# A minibinder against cytochrome c5, swap by swap

Our starting design was a helical minibinder of 81 residues, with its first two helices laid against cytochrome c5 from Nitrincola.

The target, possibly one domain of the protein: MKKIIAPLSFVLLFGSHAVFADAEIEAIVDRHCQACHDSGLAGAPKMDDADNWAPRLASGIDAMTQTVISGKGAMPPKGTCFSCTDEQLKAAVEVMVQRLK

The starting design: QSPKTRAVQTAYNRLKKLGFSEKEIGFVLSIFLILANEVEDAVERLAKLTGKLSKKERDRIKEKIKDKIVDELVEIAVELQ

The predicted pose of the binder on its target:
Amino acid sequence: MKKIIAPLSFVLLFGSHAVFADAEIEAIVDRHCQACHDSGLAGAPKMDDADNWAPRLASGIDAMTQTVISGKGAMPPKGTCFSCTDEQLKAAVEVMVQRLK
Amino acid sequence: QSPKTRAVQTAYNRLKKLGFSEKEIGFVLSIFLILANEVEDAVERLAKLTGKLSKKERDRIKEKIKDKIVDELVEIAVELQ
Repeated sequence: MKKIIAPLSFVLLFGSHAVFADAEIEAIVDRHCQACHDSGLAGAPKMDDADNWAPRLASGIDAMTQTVISGKGAMPPKGTCFSCTDEQLKAAVEVMVQRLK
Repeated sequence: QSPKTRAVQTAYNRLKKLGFSEKEIGFVLSIFLILANEVEDAVERLAKLTGKLSKKERDRIKEKIKDKIVDELVEIAVELQ
């Protein structure tokens, strides 16, 4: 029993720091971000335009995440995902960066 | 590509031609995204409850309603101008 308890506590600790499931974060991007960023509408950098993203990438993931949280121009605060945590929005930014071509 | 992306592009283009600012368009598109996501969720729930509607039928219904939402939001924006 004592040996089983220790491994379970360790899993719960890692679970607290666990990265979100790819499918959940992919769904956030698909629901809230992709409509504008696929087309490059209203000043949104297109997902397939790495050159347009370069200045934003240079600012870093945390800076880009703060821009998403606060909104900018035509981009609404949190991309309208008001139930999303800051950590989920950061993960969504990372997914968008991974999709860049 | 996706019906949601096409609807957003249509709304943007129409509002831009009518002289709305980027900030005003952003506000309208925010309302559209909120409504569109609710419609998508509602259609999926209805299909599950009835046991009917193929994926193609659900997608067609979502697209039709989203197009109507764009039409109404653009009309409202013009009336408030």

On binder helix 1, K4, T5, V8, Q9 and Y12 covered the target's A35, L41 and A42. On helix 2, S30 and I34 rested on the target's P76 and T80. The target's R31 formed backbone hydrogen bonds with binder K4 and N37, and a salt bridge with binder D41.

Every structure and binding effect here was predicted by a model, and none is an experimental finding. Each step was compared with the best design up to that point, which we'll call the reference. Swaps always name binder residues.

## T5→D/I34→V/D41→Y

T5 had leaned on the target's A35, I34 on its T80, and D41 had paired with its R31. In this binder, the swaps reduced predicted binding. No reliable pose emerged. Losing the salt bridge may have mattered, but the three effects could not be separated.

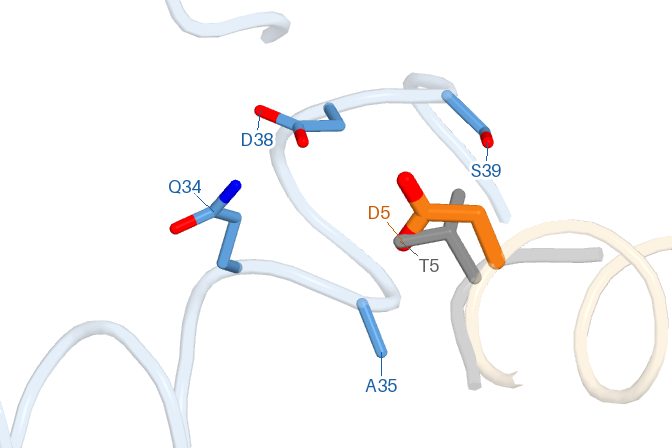
T5→D, overlaid on the earlier pose near target Q34, A35, D38 and S39, with the old side chain gray, the new one orange and target residues blue. Only one of the repeated predictions is pictured each time, with dashes for its possible hydrogen bonds; the text goes by what most predictions agree on, which may be fewer bonds.

## Y12→T/N37→R/D41→E

Y12 had covered the target's L41 and A42, while N37 and D41 held its R31. The short version: likely worse binding. The model could not place this variant with confidence. Threonine offers less surface than tyrosine, and an arginine at 37 might have repelled the target's R31.

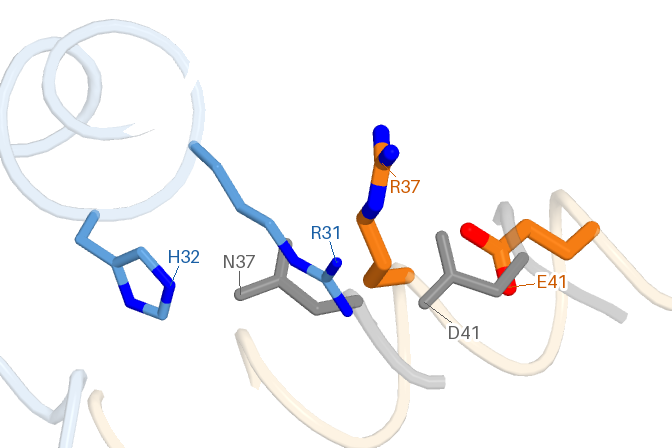
N37→R and D41→E beside target R31 and H32.

## E22→D/I34→N

Both sites lay on helix 2, where E22 had grazed the target's A42 and A74, and I34 had packed against its T80. The new complex was predicted to be far tighter, and this design became the reference.

The shorter D22 settled against the target's A74. N34 hydrogen-bonded to the backbone of target T80, which an isoleucine side chain cannot do, and touched target F82. Binder Q9 also reached target S39, and binder S30 reached target T80. The pair probably seated the helices better, though neither swap was tested alone.

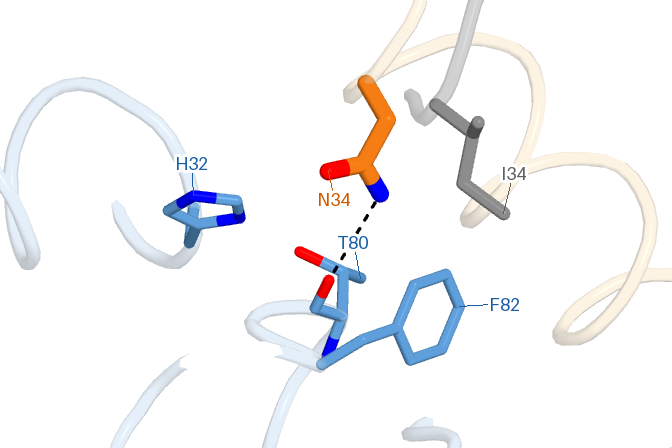
I34→N among target H32, T80 and F82.

## V8→I

V8, on helix 1, had sat against the target's A35. The predicted consequence of enlarging it was a loss of binding. I8 packed on target L41 instead, and binder L33 gained contact with target T80. The extra carbon may have been too much for a snug fit beside the target's A35.

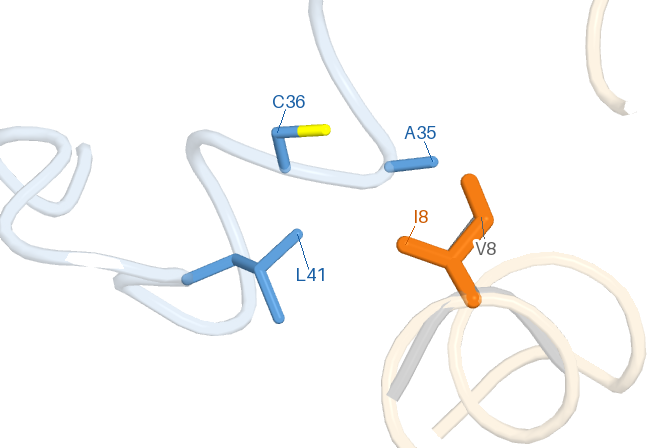
V8→I with target A35, C36 and L41.

## V8→A/D22→E/L33→K

V8 had touched the target's A35 and D22 its A74, while L33 lay loosely near its R31, H32, A35 and T80. These swaps sharply reduced modelled binding and left no dependable pose. Less packing at 8, the return of glutamate at 22 and a positive charge near the target's R31 were all plausible causes.

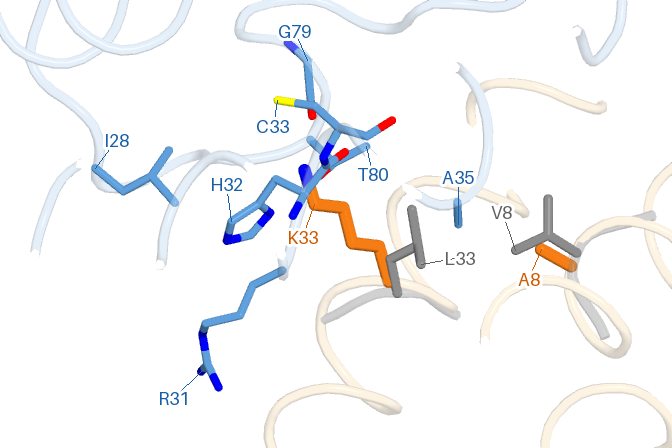
L33→K and V8→A, overlaid on the earlier pose near target R31, H32, A35 and T80.

## Q9→I/L29→H/L33→D

Q9 had rested on the target's S39 and L41. L29 had only brushed that L41, and L33 was in light contact around target T80. In short, binding was likely far worse. With no trustworthy pose, we could only suspect that replacing two leucines with polar residues spoiled a nonpolar face of helix 2.

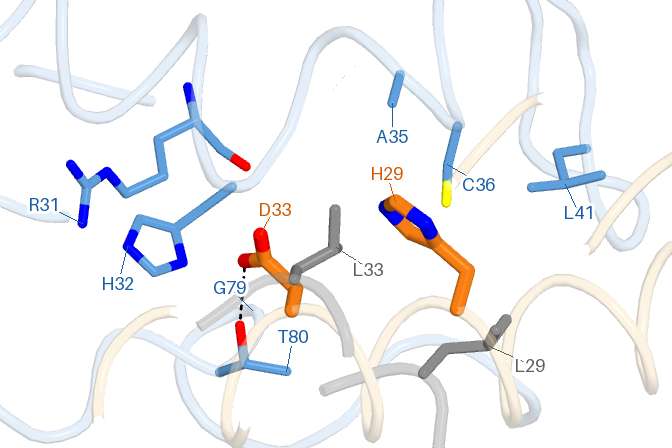
L33→D and L29→H near target R31, H32, L41 and T80.

## K4→R/G26→A/S30→N

In the reference, K4 skimmed the target's D30, R31 and A35, and G26 its A74 and P76. Binder S30 fitted against target P76, T80 and F82. The complex was likely much looser than with the reference, and its arrangement was uncertain. All three replacements were larger, so crowding against the target's loop was one possibility.

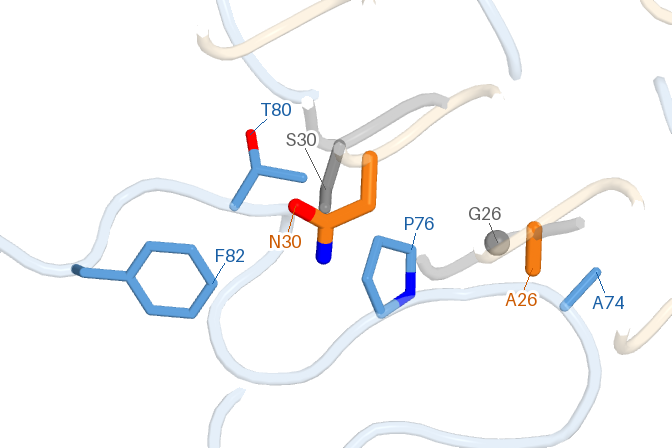
S30→N and G26→A facing target A74, P76, T80 and F82.

## N34→V/D41→S

N34 had bonded to the backbone of target T80 and touched target F82, and D41 had paired with target R31. The predicted effect was a large loss, without a credible pose. Valine cannot make that side-chain hydrogen bond and serine cannot form a salt bridge, so the variant probably gave up anchors at both sites.

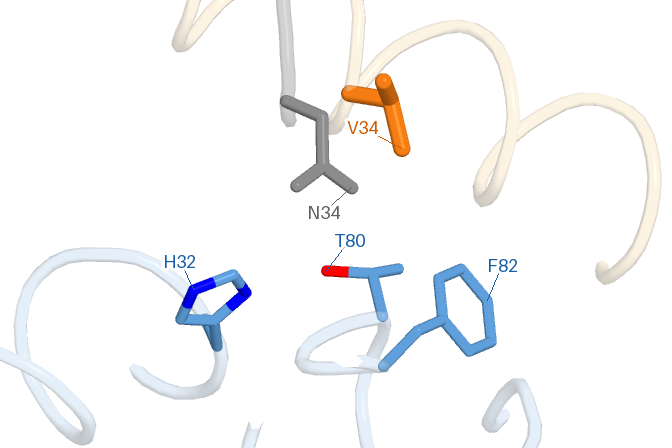
N34→V next to target H32, T80 and F82.

## T5→S

T5, on helix 1, now made only glancing contact with the target's A35 and S39. This swap left predicted binding about the same, and threonine stayed. S5 packed on target A35 and hydrogen-bonded to its backbone. Perhaps that bond merely replaced one to water.

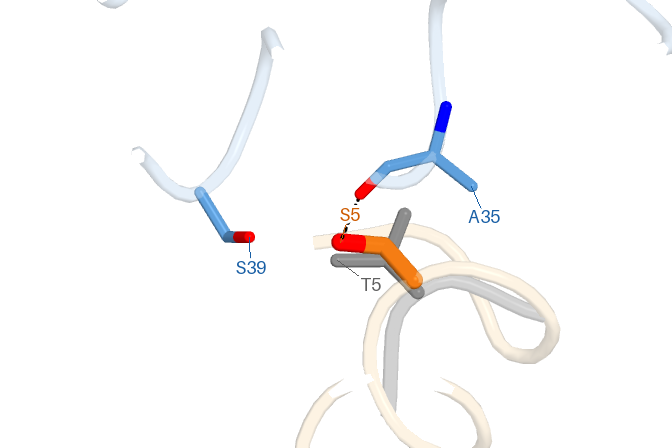
T5→S beside target A35 and S39.

## S30→D/L33→Q

Binder S30 had nestled against the target's P76, T80 and F82, with L33 loosely placed a helical turn away. The verdict was likely much worse binding. The model found no convincing pose. Burying a carboxylate against proline and phenylalanine would be costly, though the glutamine may have contributed too.

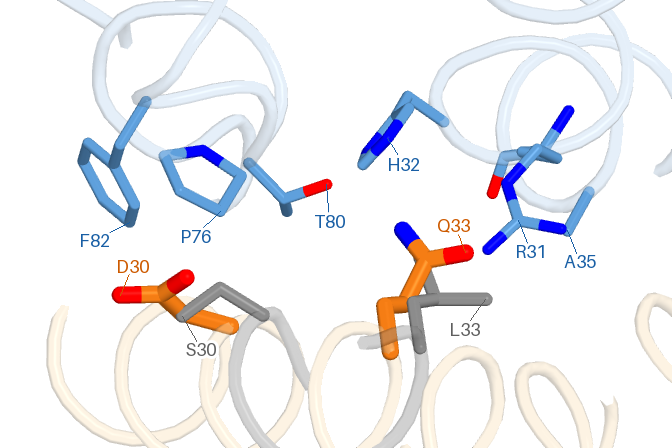
S30→D and L33→Q with target R31, H32, P76, T80 and F82.

## L33→I

L33 had lain near the target's R31, H32, A35 and T80 without engaging any firmly. The complex bearing isoleucine was likely tighter, and it became the reference.

I33 packed on target T80. Binder K4 regained its hydrogen bond to the backbone of target R31, while binder N34 lost contact with target F82. Isoleucine is as hydrophobic as leucine but branches closer to the backbone, so this single swap suggested a better match of shape.

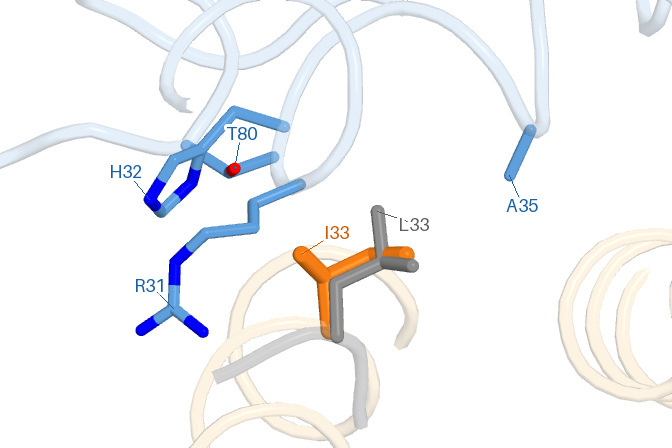
L33→I among target R31, H32, A35 and T80.

## L29→I

L29, also on helix 2, had just reached the target's L41. Here the model predicted essentially no difference, and leucine was kept. I29 only grazed target C36 and L41, so branching presumably mattered little at such a loose contact.

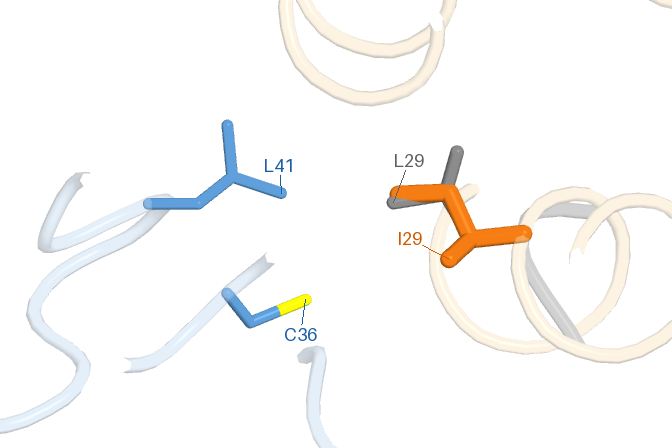
L29→I near target C36 and L41.

## Y12→S/N34→D

Y12 had lain across the target's L41 and A42, and N34 had bonded to the backbone of its T80. Together the swaps greatly reduced predicted binding, and no pose was reliable. Serine would leave the hydrophobic patch uncovered, and aspartate, unlike asparagine, cannot donate a hydrogen bond to a backbone carbonyl. Either could have been responsible.

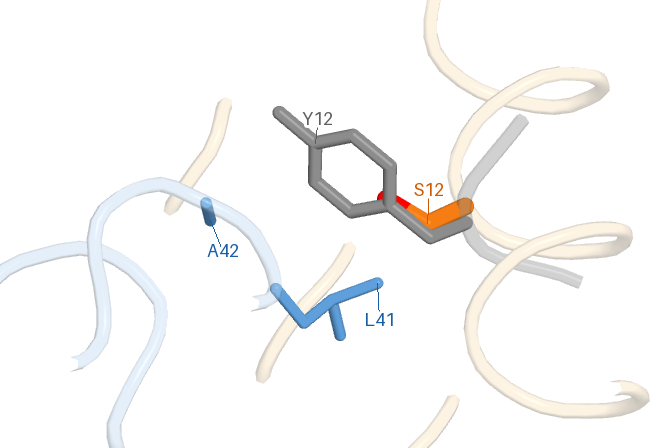
Y12→S, overlaid on the earlier pose beside target L41 and A42.

## L18→K/S30→A/R45→L

L18 on helix 1 and R45 on helix 2 had made no lasting contact with the target, whereas S30 had faced its P76, T80 and F82. The short version: likely better binding. All three swaps were carried into the new reference.

A30 kept the same neighbours, and binder F27 gained packing on target P77. K18 and L45 stayed clear of the target. Shedding a hydroxyl in a largely nonpolar niche was an appealing explanation, but indirect effects from the other swaps remained possible.

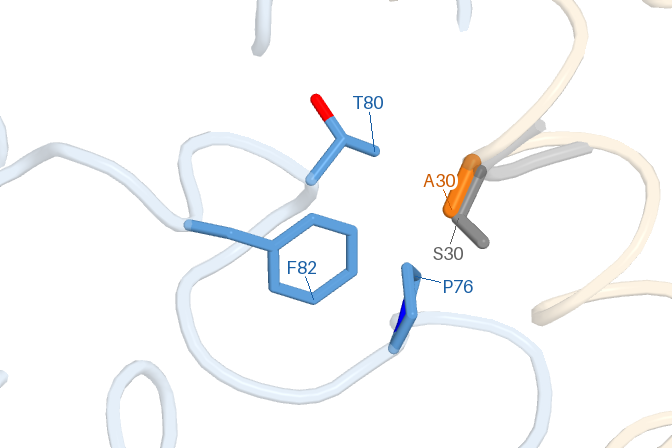
S30→A against target P76, T80 and F82.

## D22→E/A30→S

This step restored two starting residues. D22 had packed on the target's A74, and A30 on its P76, T80 and F82. The resulting complex was likely looser than with the reference.

E22 only skimmed target A42, G73 and A74. S30 kept alanine's neighbours, but binder F27 lost target P77. That supported the shorter acid at 22, the nonpolar residue at 30, or both.

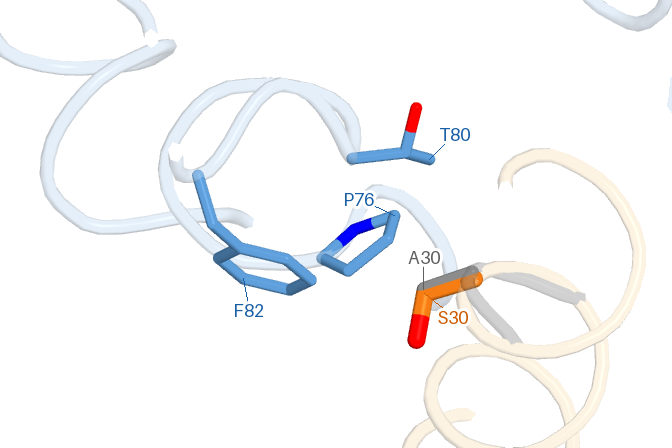
A30→S against target P76, T80 and F82.

## I33→N

I33 had packed against the target's T80. For complex formation, the computed result was a loss. Yet N33 hydrogen-bonded to target T80 and to the backbone of target R31. Those bonds apparently did not repay the lost hydrophobic packing and the cost of stripping water from an amide.

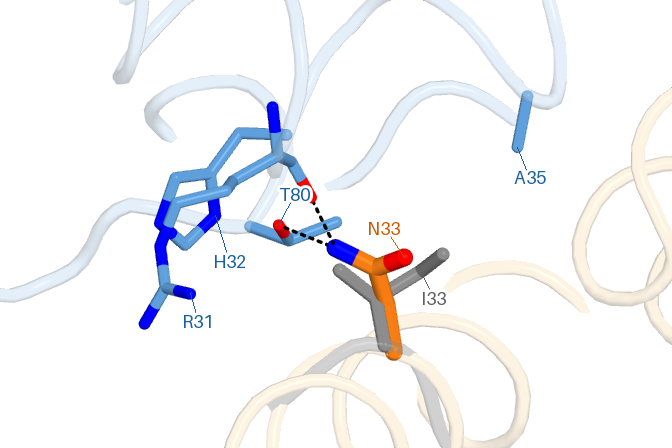
I33→N among target R31, H32, A35 and T80.

## Q9→V/N37→W/D41→E

Q9 had spanned the target's S39 and L41, while N37 and D41 gripped its R31. In this binder, the swaps cut predicted binding substantially.

V9 retained only target L41. W37 packed on target R31 without the backbone hydrogen bond, E41 had no stable contact, and binder K4 slipped off target A35. The weakened hold on that arginine probably mattered, and keeping a negative charge at 41 had not preserved the salt bridge.

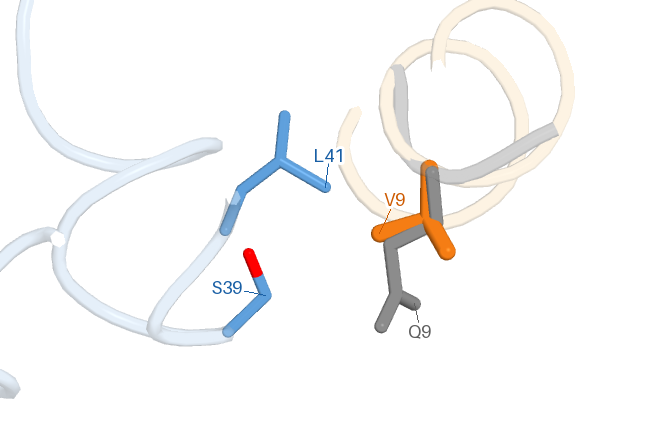
Q9→V beside target S39 and L41.

## K56→E

K56 sat on helix 3, with no persistent target contact. Reversing its charge likely made no real change to binding, and lysine stayed. E56 did not engage the target either, which presumably explained the indifference.

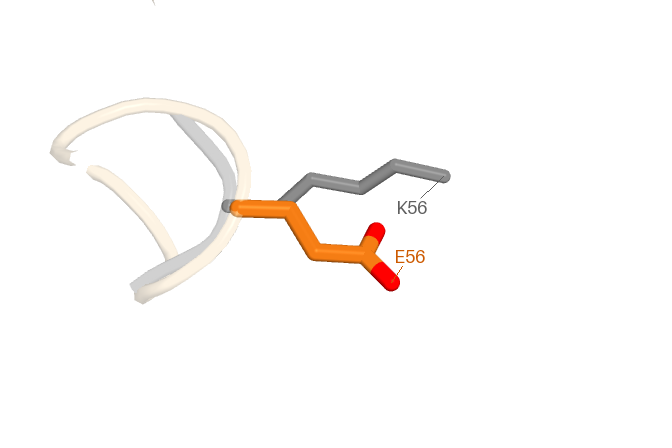
K56→E, with no target residue close enough to show.

## T5→S in the updated reference

Here T5 lightly touched the target's Q34, A35 and S39. The complex with serine was likely no different from the reference, so the swap was not kept. S5 again packed on target A35 and bonded to its backbone, and binder D22 picked up target G73. As before, added contacts brought no clear predicted benefit.

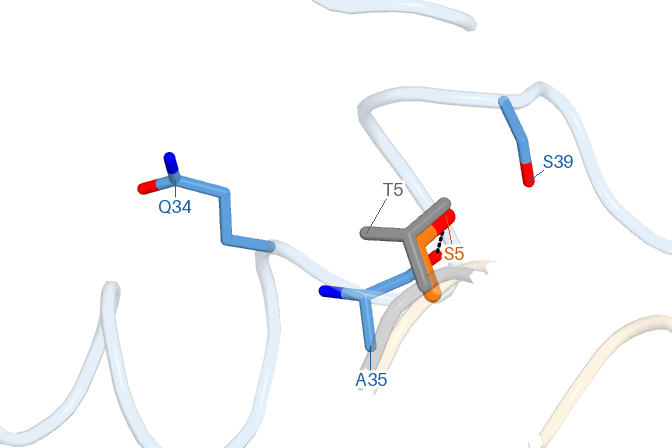
T5→S near target Q34, A35 and S39.

## What this target wants from a binder

The best design overall carried L18→K/E22→D/S30→A/L33→I/I34→N/R45→L. It had a confidently modelled interface and was predicted to bind far better than the start.

Its sequence: QSPKTRAVQTAYNRLKKKGFSDKEIGFVLAIFINLANEVEDAVELLAKLTGKLSKKERDRIKEKIKDKIVDELVEIAVELQ

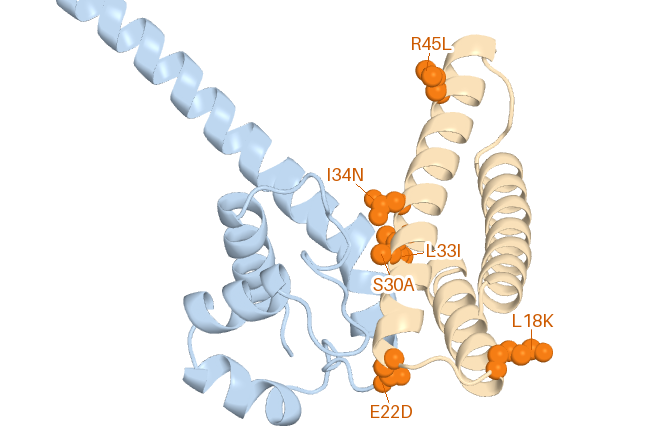
The final complex, with the target pale blue, the binder pale orange and the side chains changed from the start as orange spheres.

On binder helix 1, the predictions favored valine at 8 over the bulkier isoleucine, with Q9 and Y12 completing the cover over the target's A35, S39, L41 and A42. Around the target's R31, they favored keeping binder K4 and N37 for backbone hydrogen bonds and D41 for the salt bridge.

Along the target's loop, they favored a short acid at binder 22 beside target A74, with binder F27 on target P77. Binder 30 suited a small nonpolar residue against target P76, T80 and F82. Target T80 was best served by hydrophobic isoleucine at binder 33 and a hydrogen-bonding asparagine at 34.

The predictions argued against polar or charged residues at binder 33, larger polar ones at 30, shrinking Y12, and disturbing the partners of target R31. Most of those warnings came from combined swaps. The single swaps gave the clearest lesson: nonpolar fit at 8 and 33 moved predicted binding, while extra hydrogen bonds at 5 and 33 did not improve it.